Side-chain replacements in a minibinder against a putative NUDIX hydrolase

The binder covers a mixed surface on its target, a putative NUDIX hydrolase from Cytophagales: a helix rich in charged residues, a pair of adjacent prolines, and a patch of aromatic and aliphatic side chains supplied largely by loops. The binder has 72 residues in three helices, with helix 2 lying across this surface. All structures and outcomes here come from computed predictions, and none from measurement.

Target sequence: MEQFIDALRKRLQEPLPGIQAQARMTPELDRDVRFKIKARPDARRGSVLLLLYPQGGSFWFPLMQRPTYEGHHSGQVSLPGGKSEPGDPDRIYTALRETQEEMGIPMEQVQVLGTLSELYIPPSNFVVLPVIGYLPVQPLFVPDPLEVEQVLEVPLKDLLEENLIKFTDAPPGARFRIQTPYYPLQERVVWGATAMMLSEFIMVVEEVQQQLPLP

Starting binder sequence: NRLEEMVAARQEFLFGALKDHEEHFKILMMLVYDYAISIMLADGEDEAEEVRRNFLELMQELLDSFEEYMRQ

Predicted starting complex, target first:
């Protein structure tokens, strides 16, 4: 386990796959134009955390399902995280703080391995920094019921399954019918920004796995 | 002039980047897809209104780009 974490930390310091990986999980129609729109200077910033932890001799990571609430229904499956606040010294801190608030993970126990490429969502005017972390023990999740309907614990090996990518024309919560790629994880349709960030993470893990098999 | 700088930067990103009607169509579909994501993730009514306003601005820029393309 520690050898894989060290290799992953080293790999995250090298050039990342970037938008080419992110685009694999967008509709076919937009893949070759997405990078033509760059973040506005006034874009708001935030971050999410992909937290690796050991369970049963293998690596796992959490996703969360947001609560459905009065007159609104997000139900989205996402990584823990949120917007930067004025007191945050950087976006790595933002990711750790939000994860502690949402899931009860003590931020001081998380080893930061690195970051993935930023993701810009033009209608939100929002830039997301994916942070990769490692917790060397199995966590005790204490989800905040106001922000988390359910913690979804995902084996890292599930991201490496052949033919993982599936397609739907009716992704959850969407009011359009566009052929949309998704990951079926823990019986959920994981799509959109979360899937784009996971796509880059998958490419990184696959490169590390070529040198060091997953435990 | 900060406002003028922000407007110019936005126009530079879209202006000159779209070469034909297929690229305009692809950008349209991408913006619709991203709008749906943005609305589902909006935290409260103030954010949803900001998302809608940003989307309308992006759609207007796309329309302007397409009309310029059609004049050629």
């Amino acid at each position: 386990m520690e050898q894989f974490i060290d290799a992953l930390r080293k790999r995250l310091q090298e050039p990342l796959p970037g938008i080419q990986a992110q685009a694999r999980m967008t509709p076919e129609l937009d893949r070759d134009v997405r990078f033509k729109i760059k973040a506005r200077p006034d874009a708001r910033r935030g971050s999410v955390l992909l937290l690796l932890y050991p369970q049963g001799g293998s690596f796992w990571f959490p996703l969360m399902q947001r609560p459905t609430y009065e007159g609104h229904h997000s139900g989205q499956v996402s990584l823990p995280g949120g917007k930067s606040e004025p007191g945050d010294p950087d976006r790595i801190y933002t990711a750790l703080r939000e994860t502690q608030e949402e899931m009860g993970i003590p931020m001081e126990q998380v080893q930061v391995l690195g970051t993935l490429s930023e993701l810009y969502i033009p209608p939100s005017n929002f830039v997301v920094l994916p942070v990769i972390g490692y917790l060397p023990v199995q966590p005790l999740f204490v989800p905040d019921p106001l922000e988390v309907e359910q913690v979804l614990e995902v084996p890292l090996k599930d991201l490496l399954e052949e033919n993982l990518i599936k397609f739907t024309d009716a992704p959850p919560g969407a009011r359009f019918r566009i052929q949309t790629p998704y990951y079926p994880l823990q019986e959920r349709v994981v799509w959109g920004a979360t899937a784009m960030m996971l796509s880059e993470f998958i490419m990184v893990v696959e490169e590390v796995q070529q040198q060091l098999p997953l435990p | 002039n900060r406002l003028e700088e922000m407007v110019a930067a936005r126009q530079e990103f879209l202006f000159g980047a779209l070469k034909d009607h297929e690229e305009h169509f692809k950008i349209l579909m991408m913006l619709v897809y991203d709008y749906a994501i943005s609305i589902m993730l909006a935290d409260g009514e103030d954010e949803a209104e900001e998302v809608r306003r940003n989307f309308l601005e992006l759609m207007q820029e796309l329309l302007d780009s397409f009309e310029e393309y059609m004049r050629q």

Each mutant is made from the running best, initially the starting design, and compared with it. Target residues are marked as such, and all others belong to the binder.

Q: How does a mutant with D34Y in helix 2 and N54V in helix 3 fare?

A: Its predicted affinity is far lower. D34 forms a salt bridge with target R34 and rests against target I121, P122 and P123, while N54 hydrogen-bonds to the backbone of target P123. Tyrosine lacks the charge, and valine's side chain cannot hydrogen-bond. The mutant cannot be placed reliably, and either loss could be responsible.

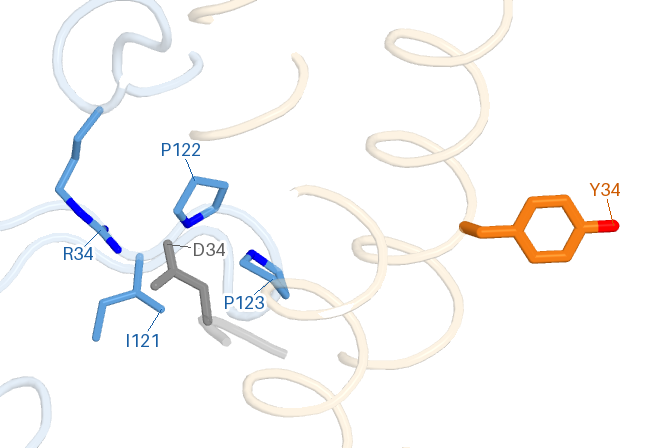
D34Y laid onto the earlier design's pose, with the old side chain gray, the new one orange, and target R34, I121, P122 and P123 blue. Only one of the repeated predictions is pictured each time, with dashes for its possible hydrogen bonds; the text follows the consensus of the predictions, so the two can differ.

Q: What does Y33L in helix 2 do?

A: It underperforms badly in silico. Y33 nestles among target P27, F176, T180 and W191. The leucine mutant's position is uncertain, but a smaller, branched side chain plausibly fills this ring-lined site less well.

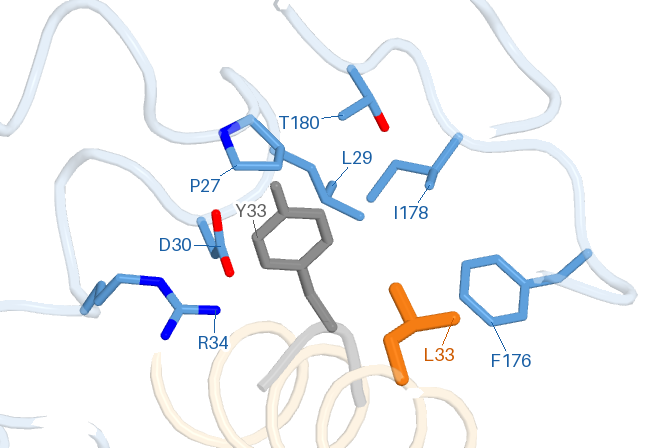
Y33L near target P27, F176, I178 and T180.

Q: What about L18R in helix 1 with M30F in helix 2?

A: This mutant is expected to be a weaker binder. L18 only grazes target K36, whereas M30 lies against target D30, R34 and I37. A rigid ring may fit there less easily than flexible methionine, though no dependable structure shows this, and the arginine may contribute.

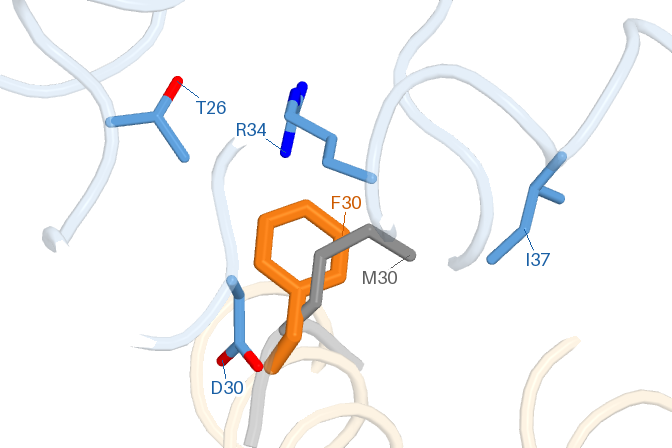
M30F beside target T26, D30, R34 and I37.

Q: How does D34Q alone compare?

A: The calculation strongly disfavors it. Glutamine is longer than aspartate and uncharged, so it cannot keep the salt bridge to target R34. Its contacts are unresolved, but polarity alone appears insufficient here.

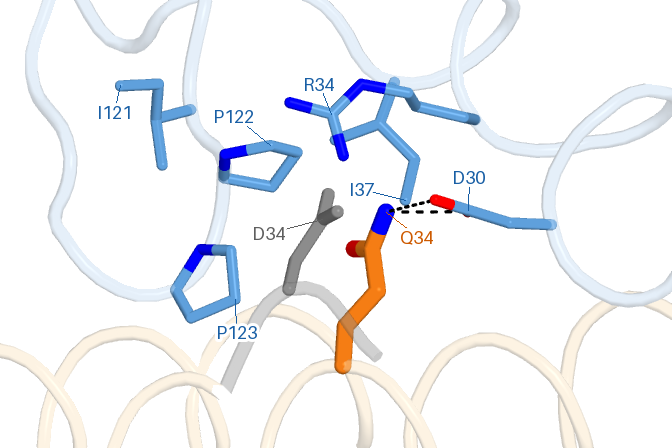
D34Q with target R34, I121, P122 and P123.

Q: What follows from V51L in helix 3?

A: Predicted affinity is much lower. V51 touches target P123, and the mutant has no trustworthy placement. Leucine is also nonpolar, so its extra bulk or different branching is the likely problem.

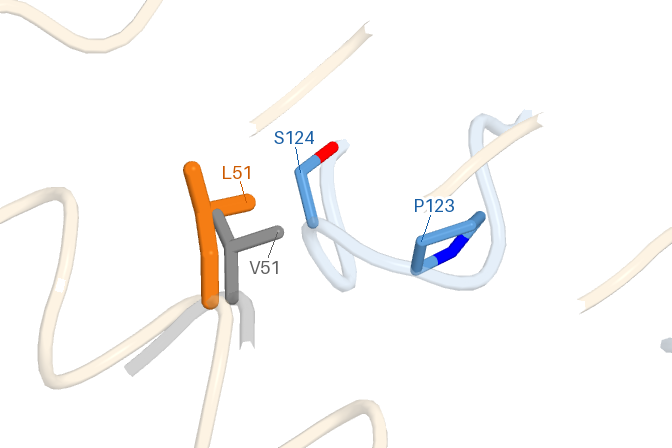
V51L next to target P123 and S124.

Q: How do F25Q and S38N, both in helix 2, perform together?

A: They underperform in silico by a wide margin. F25 merely brushes target L29, while S38 fits against target P123 and hydrogen-bonds to both the backbone and side chain of target S124. Asparagine may be too large for that arrangement, but the mutant's geometry is uncertain and neither replacement is isolated.

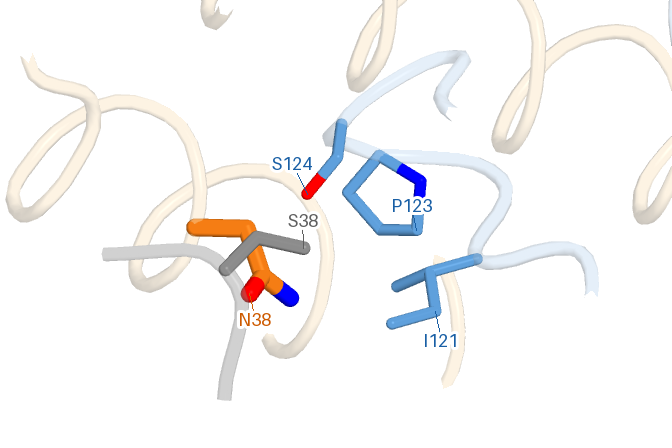
S38N laid onto the earlier design's pose, near target I121, P123 and S124.

Q: What happens with K26I and D34N in helix 2?

A: A far weaker binder is expected. K26 pairs with target D32, and D34 with target R34. Both replacements remove a charge, and no reliable complex emerges. Since asparagine nearly matches aspartate in size, charge may be what position 34 needs, although K26I clouds that inference.

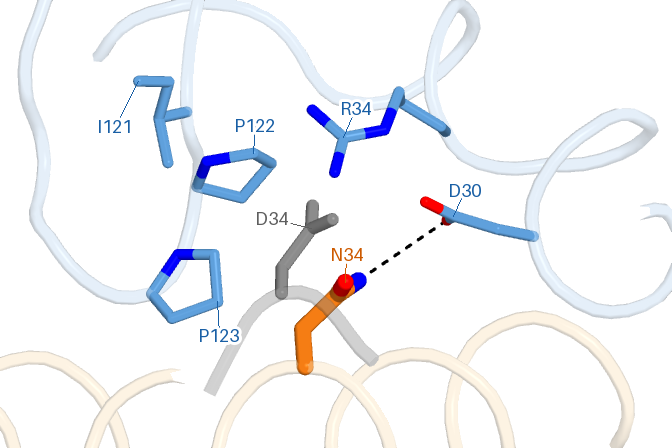
D34N among target D30, R34, I121, P122 and P123.

Q: How does E12D in helix 1 fare alongside Y33F in helix 2?

A: Predicted affinity is far higher, and both replacements enter the running best. F33 keeps the tyrosine's partners and adds target T26, while position 12 has no lasting contact before or after. Elsewhere, M30 gains target V33 and I37 gains target I121, but some contacts go, including a backbone hydrogen bond from A17 to target K36. Removing a hydroxyl from a largely nonpolar site is a plausible explanation, though neither replacement is tested alone.

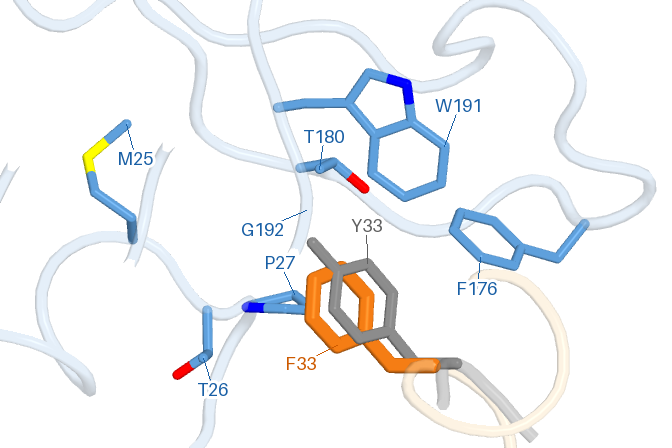
Y33F surrounded by target T26, P27, F176, T180 and W191.

Q: What is the effect of L58I in helix 3?

A: It is disfavored by the calculation. L58 touches both target P122 and P123, whereas isoleucine reaches only target P122. Branching nearer the backbone seems to reduce coverage of the proline rings.

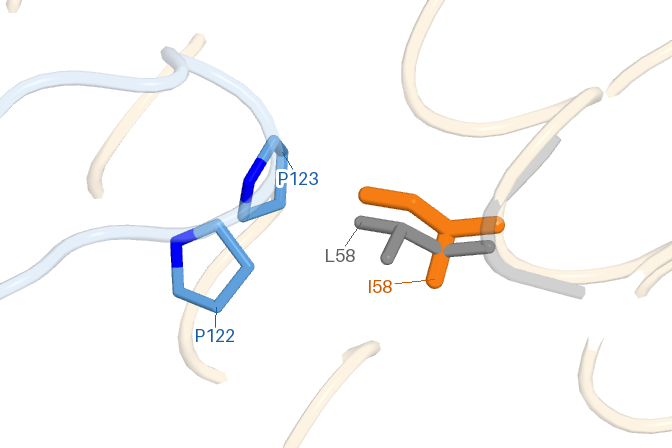
L58I beside target P122 and P123.

Q: And L58G at the same position?

A: This mutant greatly underperforms in silico. Glycine has no side chain to lay on the prolines. Contacts of D34 with target P122, Y35 with target P123 and E47 with target R44 also disappear, suggesting that leucine supports the surrounding interface. Glycine may loosen the helix too.

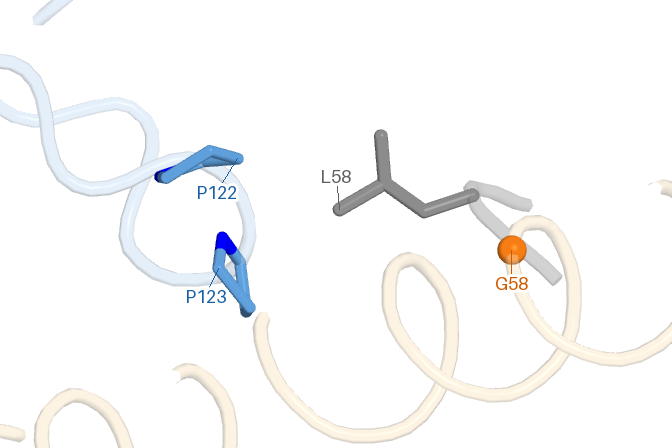
L58G with target P122 and P123.

Q: How does L58Y do when combined with A42N, in the loop after helix 2?

A: The pair is strongly disfavored by the calculation. A42 makes only glancing contact with target H73, while L58 covers the prolines. Tyrosine may be too bulky there, but the mutant's placement is unsettled and the loop replacement could also matter.

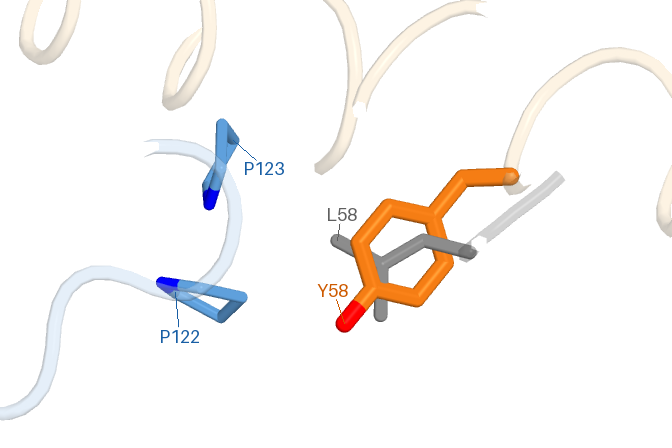
L58Y near target P122 and P123.

Q: What does F33W in helix 2 do?

A: Predicted affinity is lower. Tryptophan loses target F176, yet adds target I178, G192 and M196 and a hydrogen bond to target T180. These contacts do not readily explain the result, a reminder that touching more of the target need not mean a better fit.

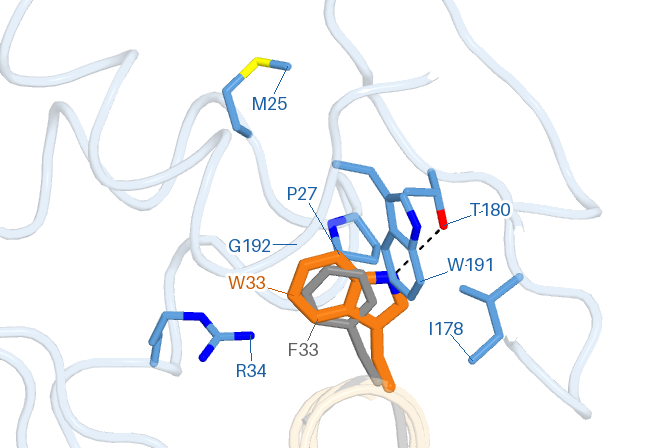
F33W among target P27, I178, T180, W191 and G192.

Q: How do E47L and N54Y in helix 3 compare with the running best?

A: The mutant is expected to bind much more weakly. Leucine gives up E47's salt bridges to target R44 and K83. Tyrosine spreads over target R40, P122, P123 and N125 but loses N54's hydrogen bond to the backbone of target P123. The broader contact apparently cannot offset these polar losses.

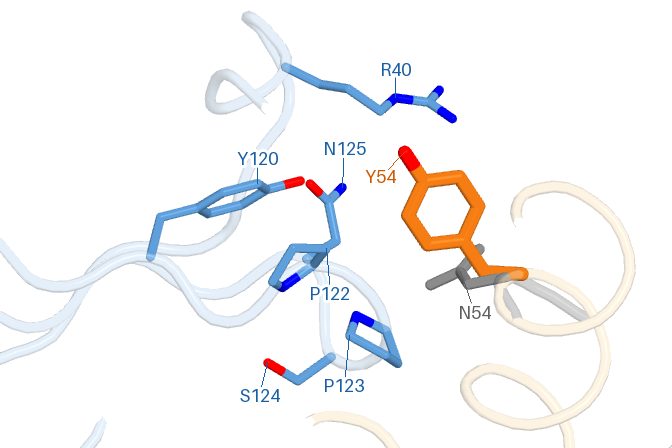
N54Y beside target R40, P122, P123 and N125.

Q: What results from D34W and L41N in helix 2?

A: Predicted affinity is far lower. Tryptophan puts a large neutral ring where D34 pairs with target R34, and asparagine replaces a leucine that skims target H73, Q76 and I121. The new contacts cannot be assigned. The outcome fits the other mutants lacking D34, though L41N may share responsibility.

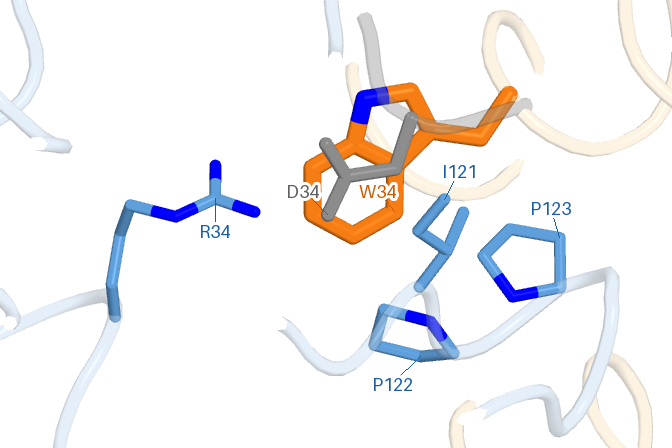
D34W laid onto the earlier design's pose, with target R34, I121, P122 and P123.

Q: What about M29G in helix 2 with E47Y in helix 3?

A: The calculation heavily disfavors this mutant. Glycine loses most of M29's contact with target I178. Tyrosine touches target R44 and hydrogen-bonds to the backbone of target S124, but E47's salt bridges vanish, as does S38's bond to the side chain of target S124. Any of these losses could outweigh the gains, which include F55 meeting target P123.

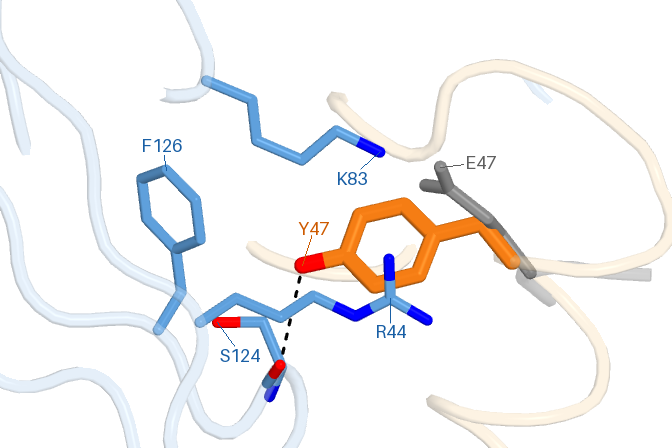
E47Y near target R44, K83, S124 and F126.

Q: How does S38Q in helix 2 fare alone?

A: It is expected to be a much weaker binder. Serine's short hydroxyl side chain bonds to target S124, and glutamine probably needs more room than this spot offers. The mutant yields no dependable structure, but that reading also fits the mutant containing S38N.

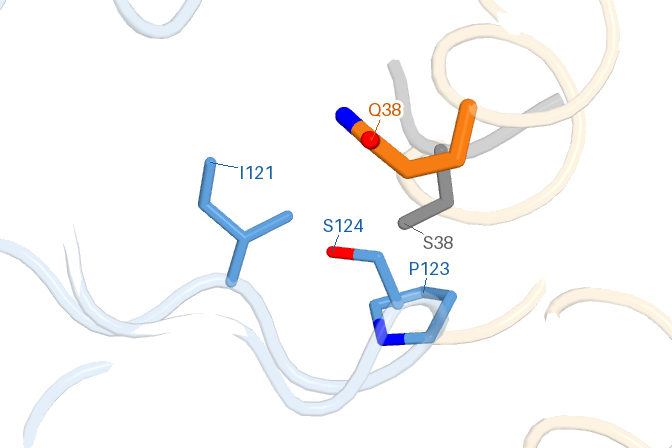
S38Q next to target I121, P123 and S124.

Q: What is the effect of I37N in helix 2?

A: It outperforms the running best in silico and is carried forward. Isoleucine touches target I121, W191 and G192. Asparagine keeps the latter two and adds a hydrogen bond to the backbone of target A193, which may explain why a polar group suits this spot. Other shifts may contribute: Q11 now meets target R175 and F176, and D12 forms a salt bridge with target R175, while F33 loses target T26 and F176 and D34 loses target P122.

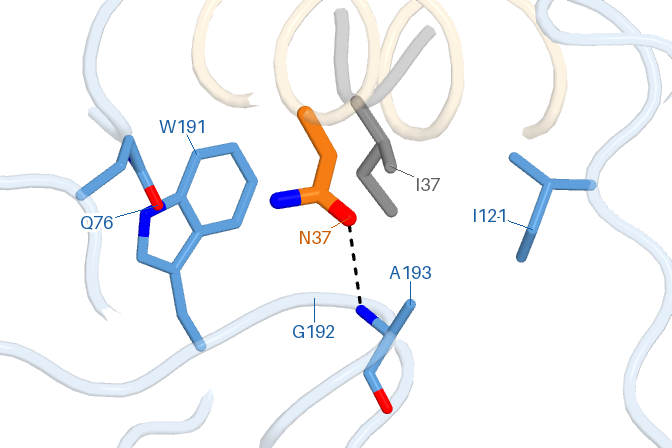
I37N with target Q76, I121, W191, G192 and A193.

The overall best design carries E12D, Y33F and I37N. Its predicted affinity is far higher than that of the start, and its interface is modelled with confidence.

Final binder sequence: NRLEEMVAARQDFLFGALKDHEEHFKILMMLVFDYANSIMLADGEDEAEEVRRNFLELMQELLDSFEEYMRQ

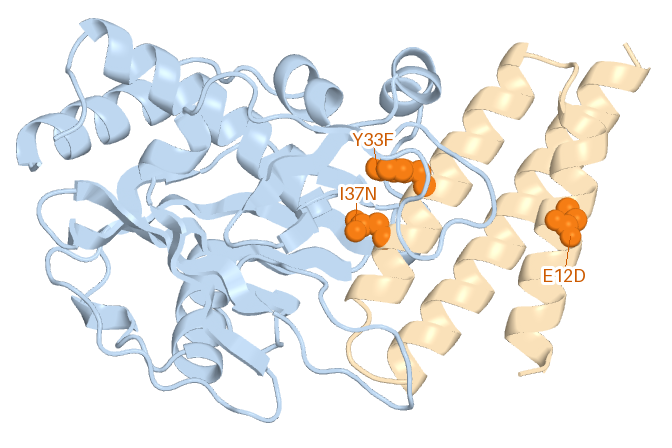
The whole final complex, with the target pale blue, the binder pale orange, and side chains that differ from the start as orange spheres.

Against this target, the predictions favor a helix 2 that offers phenylalanine at 33 to the patch around target P27 and W191, aspartate at 34 to target R34, asparagine at 37 to the backbone of target A193, and a small serine at 38 to target S124. In helix 3, they favor valine at 51 and leucine at 58 against the target's prolines. Support for the charges of D12, K26 and E47, the methionines at 29 and 30, and the hydrogen bond of N54 is less direct, since it comes from paired replacements. The predictions disfavor removing salt bridges, enlarging positions 38 or 51, putting leucine or tryptophan at 33, and shortening the reach of position 58.